# Nanobody variants against a toxin-antitoxin translational repressor

Our target was the cytotoxic translational repressor of a toxin-antitoxin stability system from Actinomycetota.

Target sequence: MPTFETTPRFDRDFKKLTAEDRARFLKVVWDQFIPDLAAGRFRPGLRVKRVQGAPGVYEMTWAPDGRATWQYGPEQQPGTPHVIWRRVGTHAIFDPGPP

Starting nanobody, numbered sequentially along the chain: EVQLVESGGGVVQPGGSLRLSCAASGFTFSKNLMYWYRQAAGIERELIASIFSDGIPYYVKSVKGRFTISRDNSENTMYLQMNSLRAEDTGLYYCAKRAGGGEFRDFLQQGPPDYWGQGTLVTVSS

Predicted complex (target, then binder):
């Protein structure tokens, strides 16, 4: 099972989400992101890609204008991915950044 | 020391209502994701609802629409308003929290929470 942590900026971003957007993001994380991360592959609908200009940072899509970013961190359990969530919100999380 | 103390349980007829309370101490309640779990006889504890520090709730399907979780951060207290109670709601009700450092991380964490109250008994019986 993947392990997770968050940055302080992510925690602030997450609290700013509306109730509707928070529920949508959590559902995508549970139903799609976590299973795919555990399987070692991401489905096309998540639109996972590297963030240009931010080495080691990845983005995913959880709504038409919903984005989140993460980086991998040191494994907390051997052989298990560790994800550090950085930002969540609209495309505005890329400007002014950092993403 | 983290302490969670549930109260408000009792015996109620089907269709009735109860309001549970969870008094919390020993941690910064206002920054923590809090949970209600229940346990029927012979079954593992099951999550029924959780609430973020800003009051945004999550419910499992079996209680959504009938139960309302809430919190008063100034009183370090969480509540569960249970309406339209059914026989299958009978059980021991616990408040709980995780030891983690953030609510999103805690919400995604699998397995049982780290801290529990002693529970308050709810019996739905005619």
């Amino acid at each position: 099972m993947p392990t997770f942590e968050t940055t302080p900026r992510f925690d602030r971003d997450f609290k700013k989400l509306t109730a509707e957007d928070r529920a949508r993001f959590l559902k995508v994380v549970w139903d799609q992101f976590i299973p795919d991360l555990a399987a070692g592959r991401f489905r096309p609908g998540l639109r996972v890609k590297r963030v240009q200009g931010a080495p080691g940072v990845y983005e995913m899509t959880w709504a038409p204008d919903g984005r989140a970013t993460w980086q991998y961190g040191p494994e907390q359990q051997p052989g298990t991915p560790h994800v550090i969530w950085r930002r969540v919100g609209t495309h505005a999380i890329f400007d002014p950044g950092p993403p | 020391e983290v302490q969670l103390v549930e109260s408000g349980g009792g015996v109620v007829q089907p269709g009735g209502s109860l309001r549970l309370s969870c008094a919390a101490s020993g941690f910064t309640f206002s920054k923590n994701l809090m949970y209600w779990y229940r346990q029927a006889a012979g079954i593992e504890r099951e999550l029924i609802a959780s609430i973020f520090s800003d009051g945004i709730p999550y419910y499992v399907k079996s209680v959504k629409g009938r139960f309302t979780i809430s919190r008063d951060n100034s009183e370090n207290t969480m509540y569960l308003q249970m309406n339209s109670l059914r026989a299958e709601d009978t059980g021991l009700y616990y408040c709980a929290k995780r030891a983690g450092g953030g609510e999103f991380r805690d919400f995604l964490q699998q397995g049982p929470p780290d801290y529990w109250g002693q529970g308050t008994l709810v019996t739905v019986s005619s």

Every structure and every effect on binding here was computed, not measured.

## The CDR2 and CDR3 loops

Trial 1 combined I56S, E103N and L108F, which were predicted to make the nanobody bind far worse. Its Ile56 had rested against target Ala19 and Arg22, and its Leu108 against target Phe4, Val29 and Trp30, while its Glu103 only grazed target Lys15. The variant could not be placed reliably, so we cannot single out a cause. The start remained the running best.

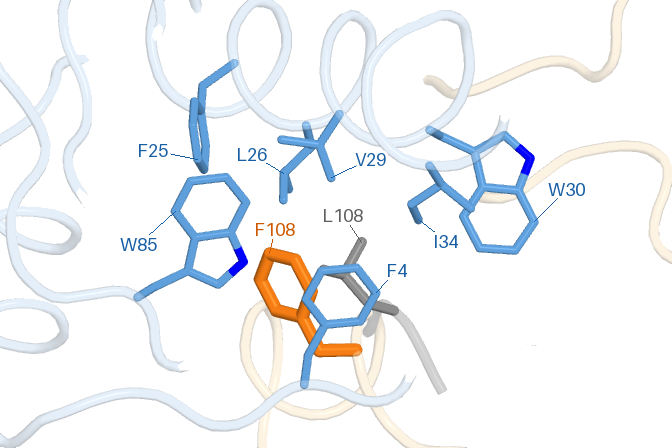
L108F near target Phe4, Val29 and Trp30, with the old side chain gray, the new one orange and target residues blue. Dashes in these pictures mark polar contacts in a single prediction; the description keeps to bonds found in a majority of the models.

Trial 2, Y58M with G102N, greatly strengthened modelled binding. Neither position had held a steady contact before. Now binder Met58 lay against target Trp30, and binder Asn102 hydrogen-bonded to target Asp11. A flexible nonpolar chain suits an aromatic ring, and an amide can donate a hydrogen bond to a carboxylate, so either edit may have helped. Both were carried forward.

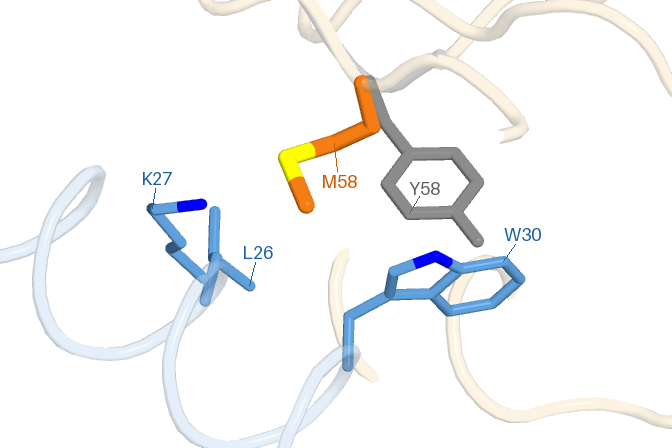
Y58M near target Leu26, Lys27 and Trp30, with the old binder laid onto the new pose.

In trial 3, I56P, F104M and R105K appeared to compromise predicted binding severely. In the running best, Phe104 sat among target Thr6, Phe10, Phe14, Phe25, Leu26 and Trp85, a largely aromatic pocket. Binder Arg105 hydrogen-bonded to target Thr6 and formed a salt bridge with target Asp11. No dependable pose emerged, but methionine may have filled that pocket poorly, and proline may have distorted CDR2.

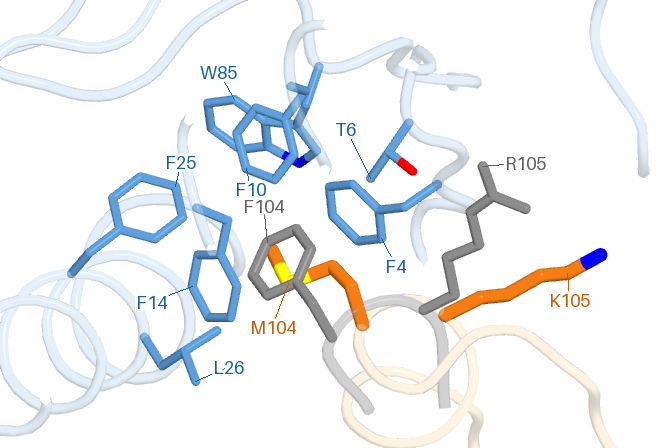
F104M and R105K beside target Thr6, Phe10, Phe14 and Trp85.

## Around target Asp11 and Arg22

Trial 4 brought F52P, N102D and R105S, and the nanobody was predicted to bind much worse. Its Phe52 had touched target Leu26, while its Asn102 and Arg105 both engaged target Asp11. The new arrangement was uncertain, though adding a negative charge near that aspartate while removing a positive one could plausibly have caused repulsion.

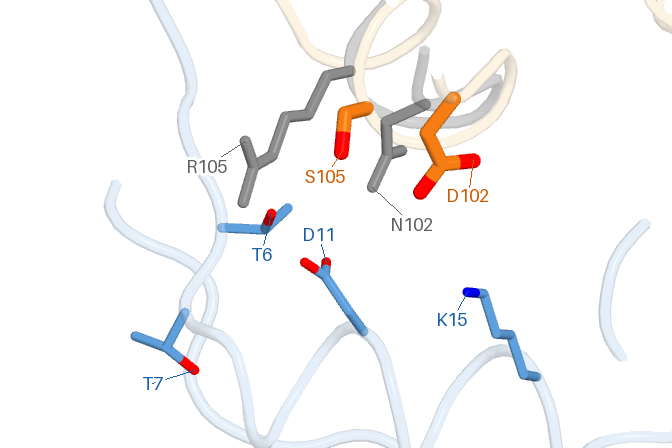
R105S and N102D near target Thr6 and Asp11.

Trial 5, D54N with R105H, sharply weakened computed binding and left the pose unresolved. Binder Asp54 had paired with target Arg22, as binder Arg105 had with target Asp11. Asparagine is neutral and histidine mostly so, which suggests lost charge pairing, without telling us which edit mattered.

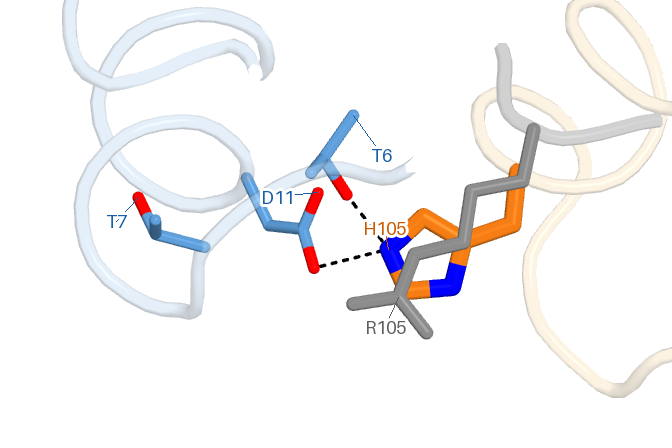
R105H beside target Thr6, Thr7 and Asp11.

## The helical surface from target Ala19 to Ile34

In trial 6, I56S and M58Y appeared to cost a great deal of predicted affinity. Binder Ile56 had covered target Arg22, Ala23 and Leu26, whereas serine only brushed target Ala19 and Arg22. The restored tyrosine still reached target Trp30. That points toward lost nonpolar packing at binder position 56, although the edits were not separated.

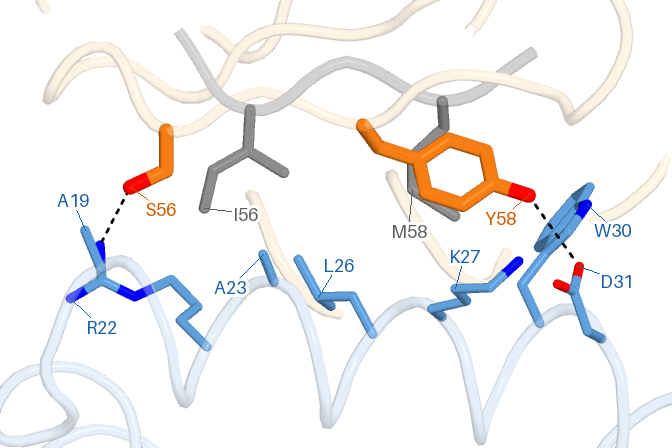
I56S and M58Y along target Ala19, Arg22, Ala23, Leu26 and Trp30.

Trial 7 paired I56S with L108F, making the modelled nanobody bind far worse. Its Leu108 had touched target Phe4, and phenylalanine extended that to target Leu26, Val29, Trp30 and Ile34. But the serine again made little contact, and binder Met58 and Phe107 both lost target Trp30. Notice that one side chain gained contacts while the design as a whole fell back.

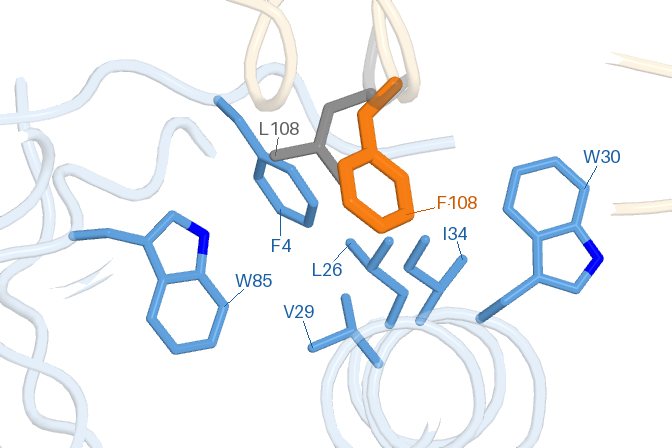
L108F among target Phe4, Leu26, Val29, Trp30 and Ile34.

## The aromatic pocket

Trial 8, M58N with F104L, greatly weakened predicted binding and gave no trustworthy pose. Leucine is hydrophobic, but it lacks the flat ring that had met target Phe10, Phe14, Phe25 and Trp85. Asparagine also put a polar group where methionine had touched target Trp30. Either change could have contributed.

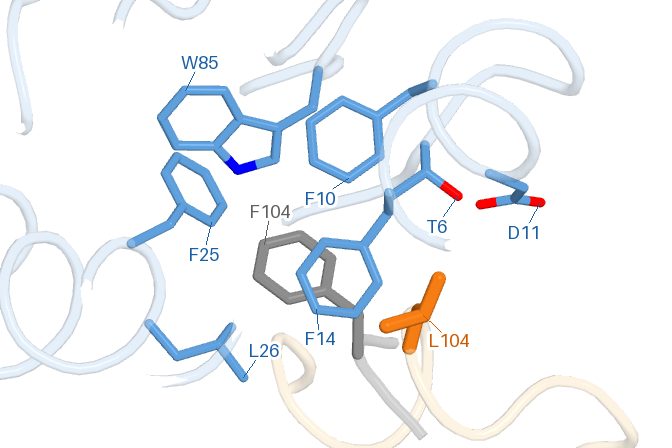
F104L among target Phe10, Phe14, Phe25 and Trp85.

In trial 9, F52L, D54N and F104I appeared to undermine computed binding badly. The binder gave up its ring against target Leu26, its charge opposite target Arg22 and its ring in the pocket. With the new geometry in doubt, we can only suspect that the smaller, branched side chains left gaps.

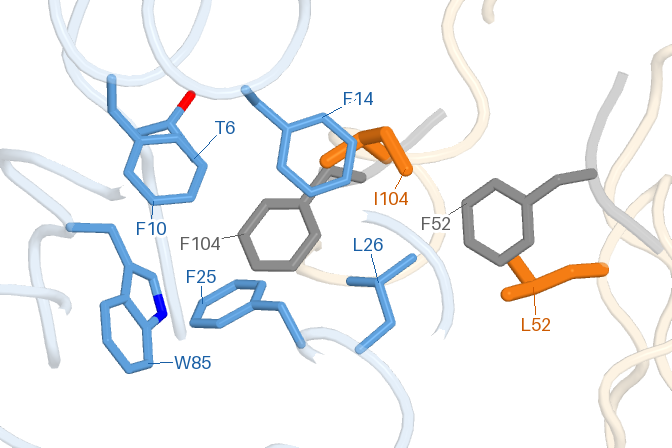
F104I and F52L near target Phe14, Phe25 and Leu26.

Trial 10 introduced D54E, N102I and F104R, and the binder was expected to hold the target far less well. No reliable placement was found. Glutamate kept the charge that had faced target Arg22, but isoleucine's side chain could not hydrogen-bond to target Asp11, and burying arginine in an aromatic pocket would probably be costly. The trial 2 design remained the running best.

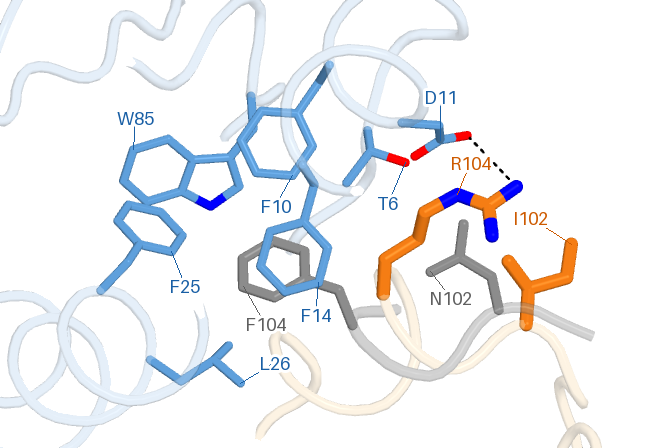
F104R and N102I near target Phe10, Asp11, Phe14 and Trp85.

## The target's N-terminus and Trp30

Trial 11, with G55S, N102G and Q110N, strongly reduced predicted binding. Binder Ser55, like the glycine before it, made no lasting contact, and binder Gly102 lost the hydrogen bond to target Asp11. The pose shifted: binder position 110 moved from target Met1 to Trp30, which binder Met58 no longer touched. The missing hydrogen bond is one plausible cause, and the rearrangement another.

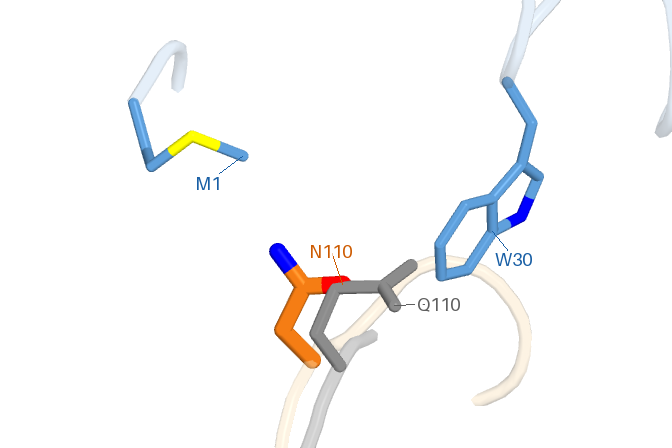
Q110N near target Met1 and Trp30, with the old binder laid onto the new pose.

In trial 12, F104Y, F107D and L108F appeared to damage modelled binding severely, leaving no credible pose. Binder Phe107 had lain against target Leu26 and Trp30, a nonpolar surface ill suited to aspartate. Tyrosine kept a ring for the pocket, but its hydroxyl may have lacked room or a partner.

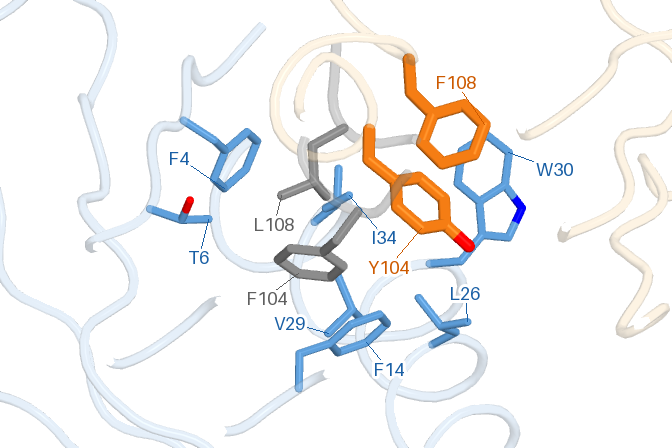
F104Y and L108F near target Phe4, Phe14 and Trp30, with the variant laid onto the earlier design's pose.

Trial 13 combined F107W, L108I and Q110N, which were predicted to make the nanobody bind better. Its Trp107 kept target Leu26 and Trp30 and added Val29, while its Ile108 kept target Phe4 and added Ile34. Binder Asn110 stayed on target Met1 and hydrogen-bonded to the backbone of target Pro2. The backbone of binder Tyr59 also gained a hydrogen bond to target Trp30. Extending contacts while keeping the old ones may explain the gain, and all three edits entered the running best.

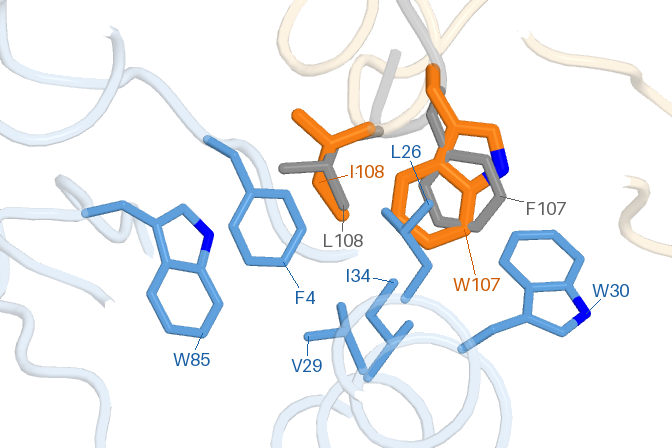
L108I and F107W beside target Phe4, Val29, Trp30 and Ile34.

Trial 14, with R105V, W107F and N110Q, strengthened predicted binding further and became the running best. Binder Val105 traded arginine's polar bonds to target Thr6 and Asp11 for packing against target Phe4 and Glu5, on a strand. The restored binder Phe107 touched target Leu26, and binder Gln110 met target Met1 and Trp30. As the pose shifted, binder Ser53 gained a hydrogen bond to target Lys15. So the Asp11 salt bridge was dispensable here, perhaps because compact valine allowed a different fit.

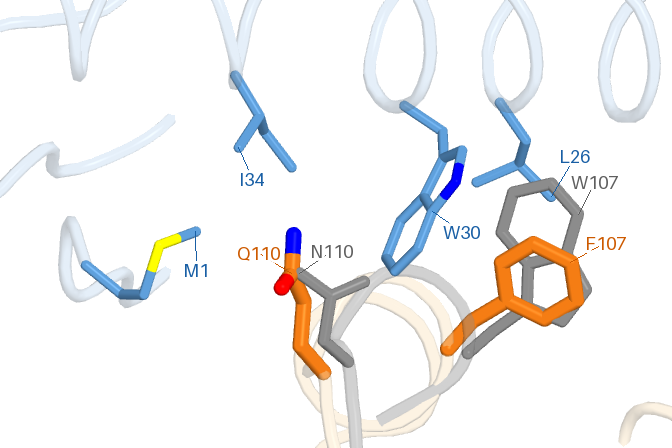
N110Q and W107F near target Met1, Leu26 and Trp30, with the old binder laid onto the new pose.

## The Phe4 strand and neighbouring helical surfaces

In trial 15, M58E, F104M and V105T appeared to compromise computed binding heavily. Binder Met58 had by now settled against target Arg22 and Ala23. Glutamate might have paired with that arginine, but the pose was too uncertain to tell. The pocket again lost its ring, a recurring suspect, and threonine added polarity where valine had met the target strand.

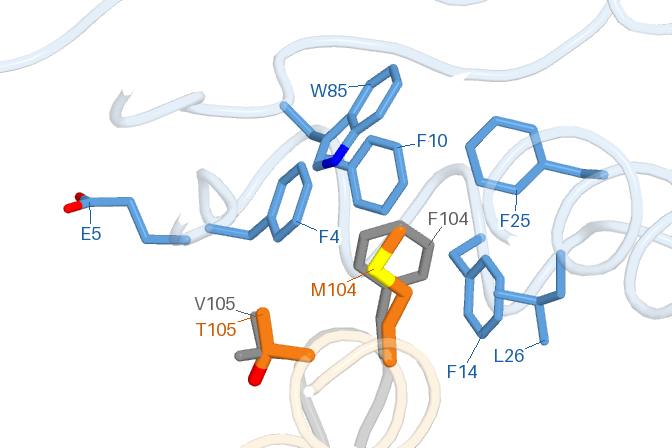
F104M and V105T near target Phe4, Glu5, Phe14 and Trp85.

Trial 16 brought F52I, D54W and F107W, and the nanobody was predicted to bind far worse, with no well-defined pose. Its Phe52 had touched target Phe14, Arg22 and Leu26, and its Asp54 had paired with that same arginine. Since binder Trp107 had been tolerated earlier, the CDR2 edits seem the likelier cause.

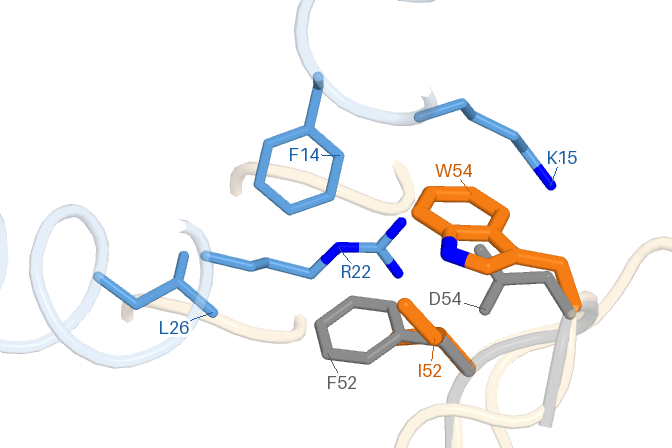
D54W and F52I near target Phe14, Arg22 and Leu26, with the variant laid onto the earlier design's pose.

Trial 17, I56T with Q110G, greatly weakened modelled binding. Threonine only skimmed target Ala19 and Arg22, where isoleucine had packed, and glycine lost target Trp30 and scarcely reached Met1. Binder Phe52 and Met58 also left target Arg22, and binder Ser53 lost its bond to target Lys15. As with serine, a small polar residue at position 56 may have loosened CDR2.

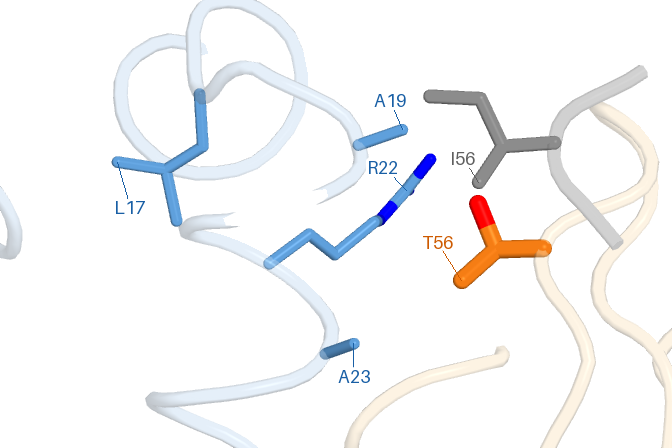
I56T beside target Ala19, Arg22 and Ala23.

In trial 18, M58F, V105L and I108L appeared to reduce predicted binding, though less steeply. Binder Phe58 sat on target Trp30 instead of Arg22 and Ala23. Binder Leu105 added target Thr6, and binder Leu108 exchanged target Val29 for Trp85. Meanwhile, target Lys15 lost its hydrogen bond with binder Ser53 and its salt bridge with binder Glu103. The new packing apparently did not repay those losses, and the edits were dropped.

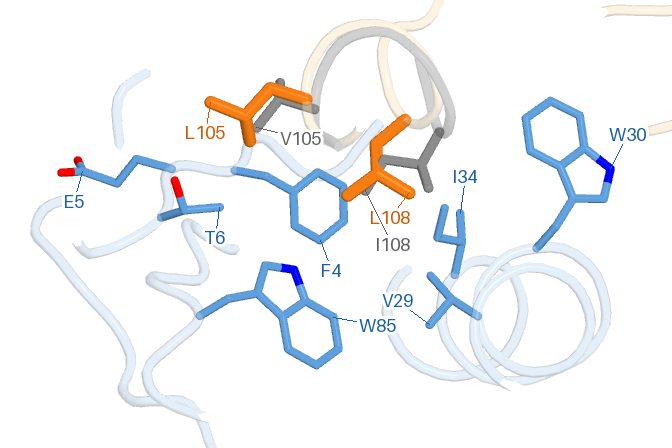
I108L and V105L near target Phe4, Glu5, Thr6, Ile34 and Trp85.

## The whole interface

The best design overall came from trial 14. It differed from the start by Y58M, G102N, R105V and L108I, and was predicted to bind far better, with a confidently modelled interface.

Final sequence: EVQLVESGGGVVQPGGSLRLSCAASGFTFSKNLMYWYRQAAGIERELIASIFSDGIPMYVKSVKGRFTISRDNSENTMYLQMNSLRAEDTGLYYCAKRAGGNEFVDFIQQGPPDYWGQGTLVTVSS

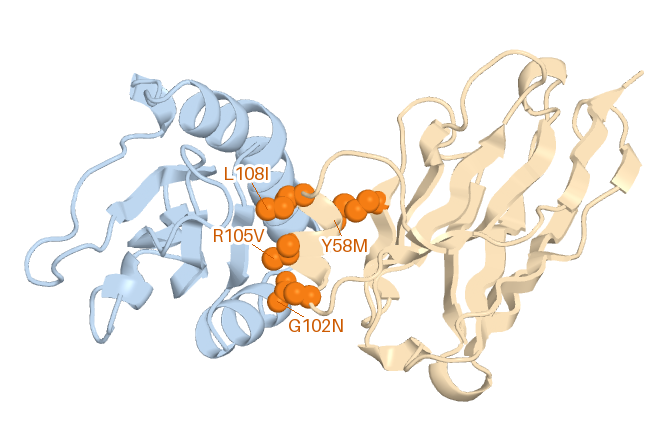
The final complex, with the target pale blue, the binder pale orange and side chains that differ from the start as orange spheres.

So what does this target want from a binder? Edits always came in groups, so these preferences are inferences. The predictions favored phenylalanine at binder position 104, in the target's aromatic pocket. In CDR2, they favored aromatic Phe52 and nonpolar Ile56 and Met58 against the helical surface, with acidic Asp54 opposite target Arg22.

In CDR3, they favored branched, nonpolar Val105 and Ile108 near target Phe4, an aromatic residue at 107 against target Leu26, and an amide at 110 by target Met1. The preferred design also kept polar links, from its Asn102 to target Thr6 and Asp11, and from its Ser53 and Glu103 to target Lys15.

The predictions went against every combination that replaced binder Phe104, Phe52, Asp54, Ile56 or Asn102, even with similar chemistry. They also disfavored those placing an acid at binder position 58 or 107, or phenylalanine at 108. Above all, they favored keeping the pocket ring and the CDR2 contacts in place while the surrounding side chains varied.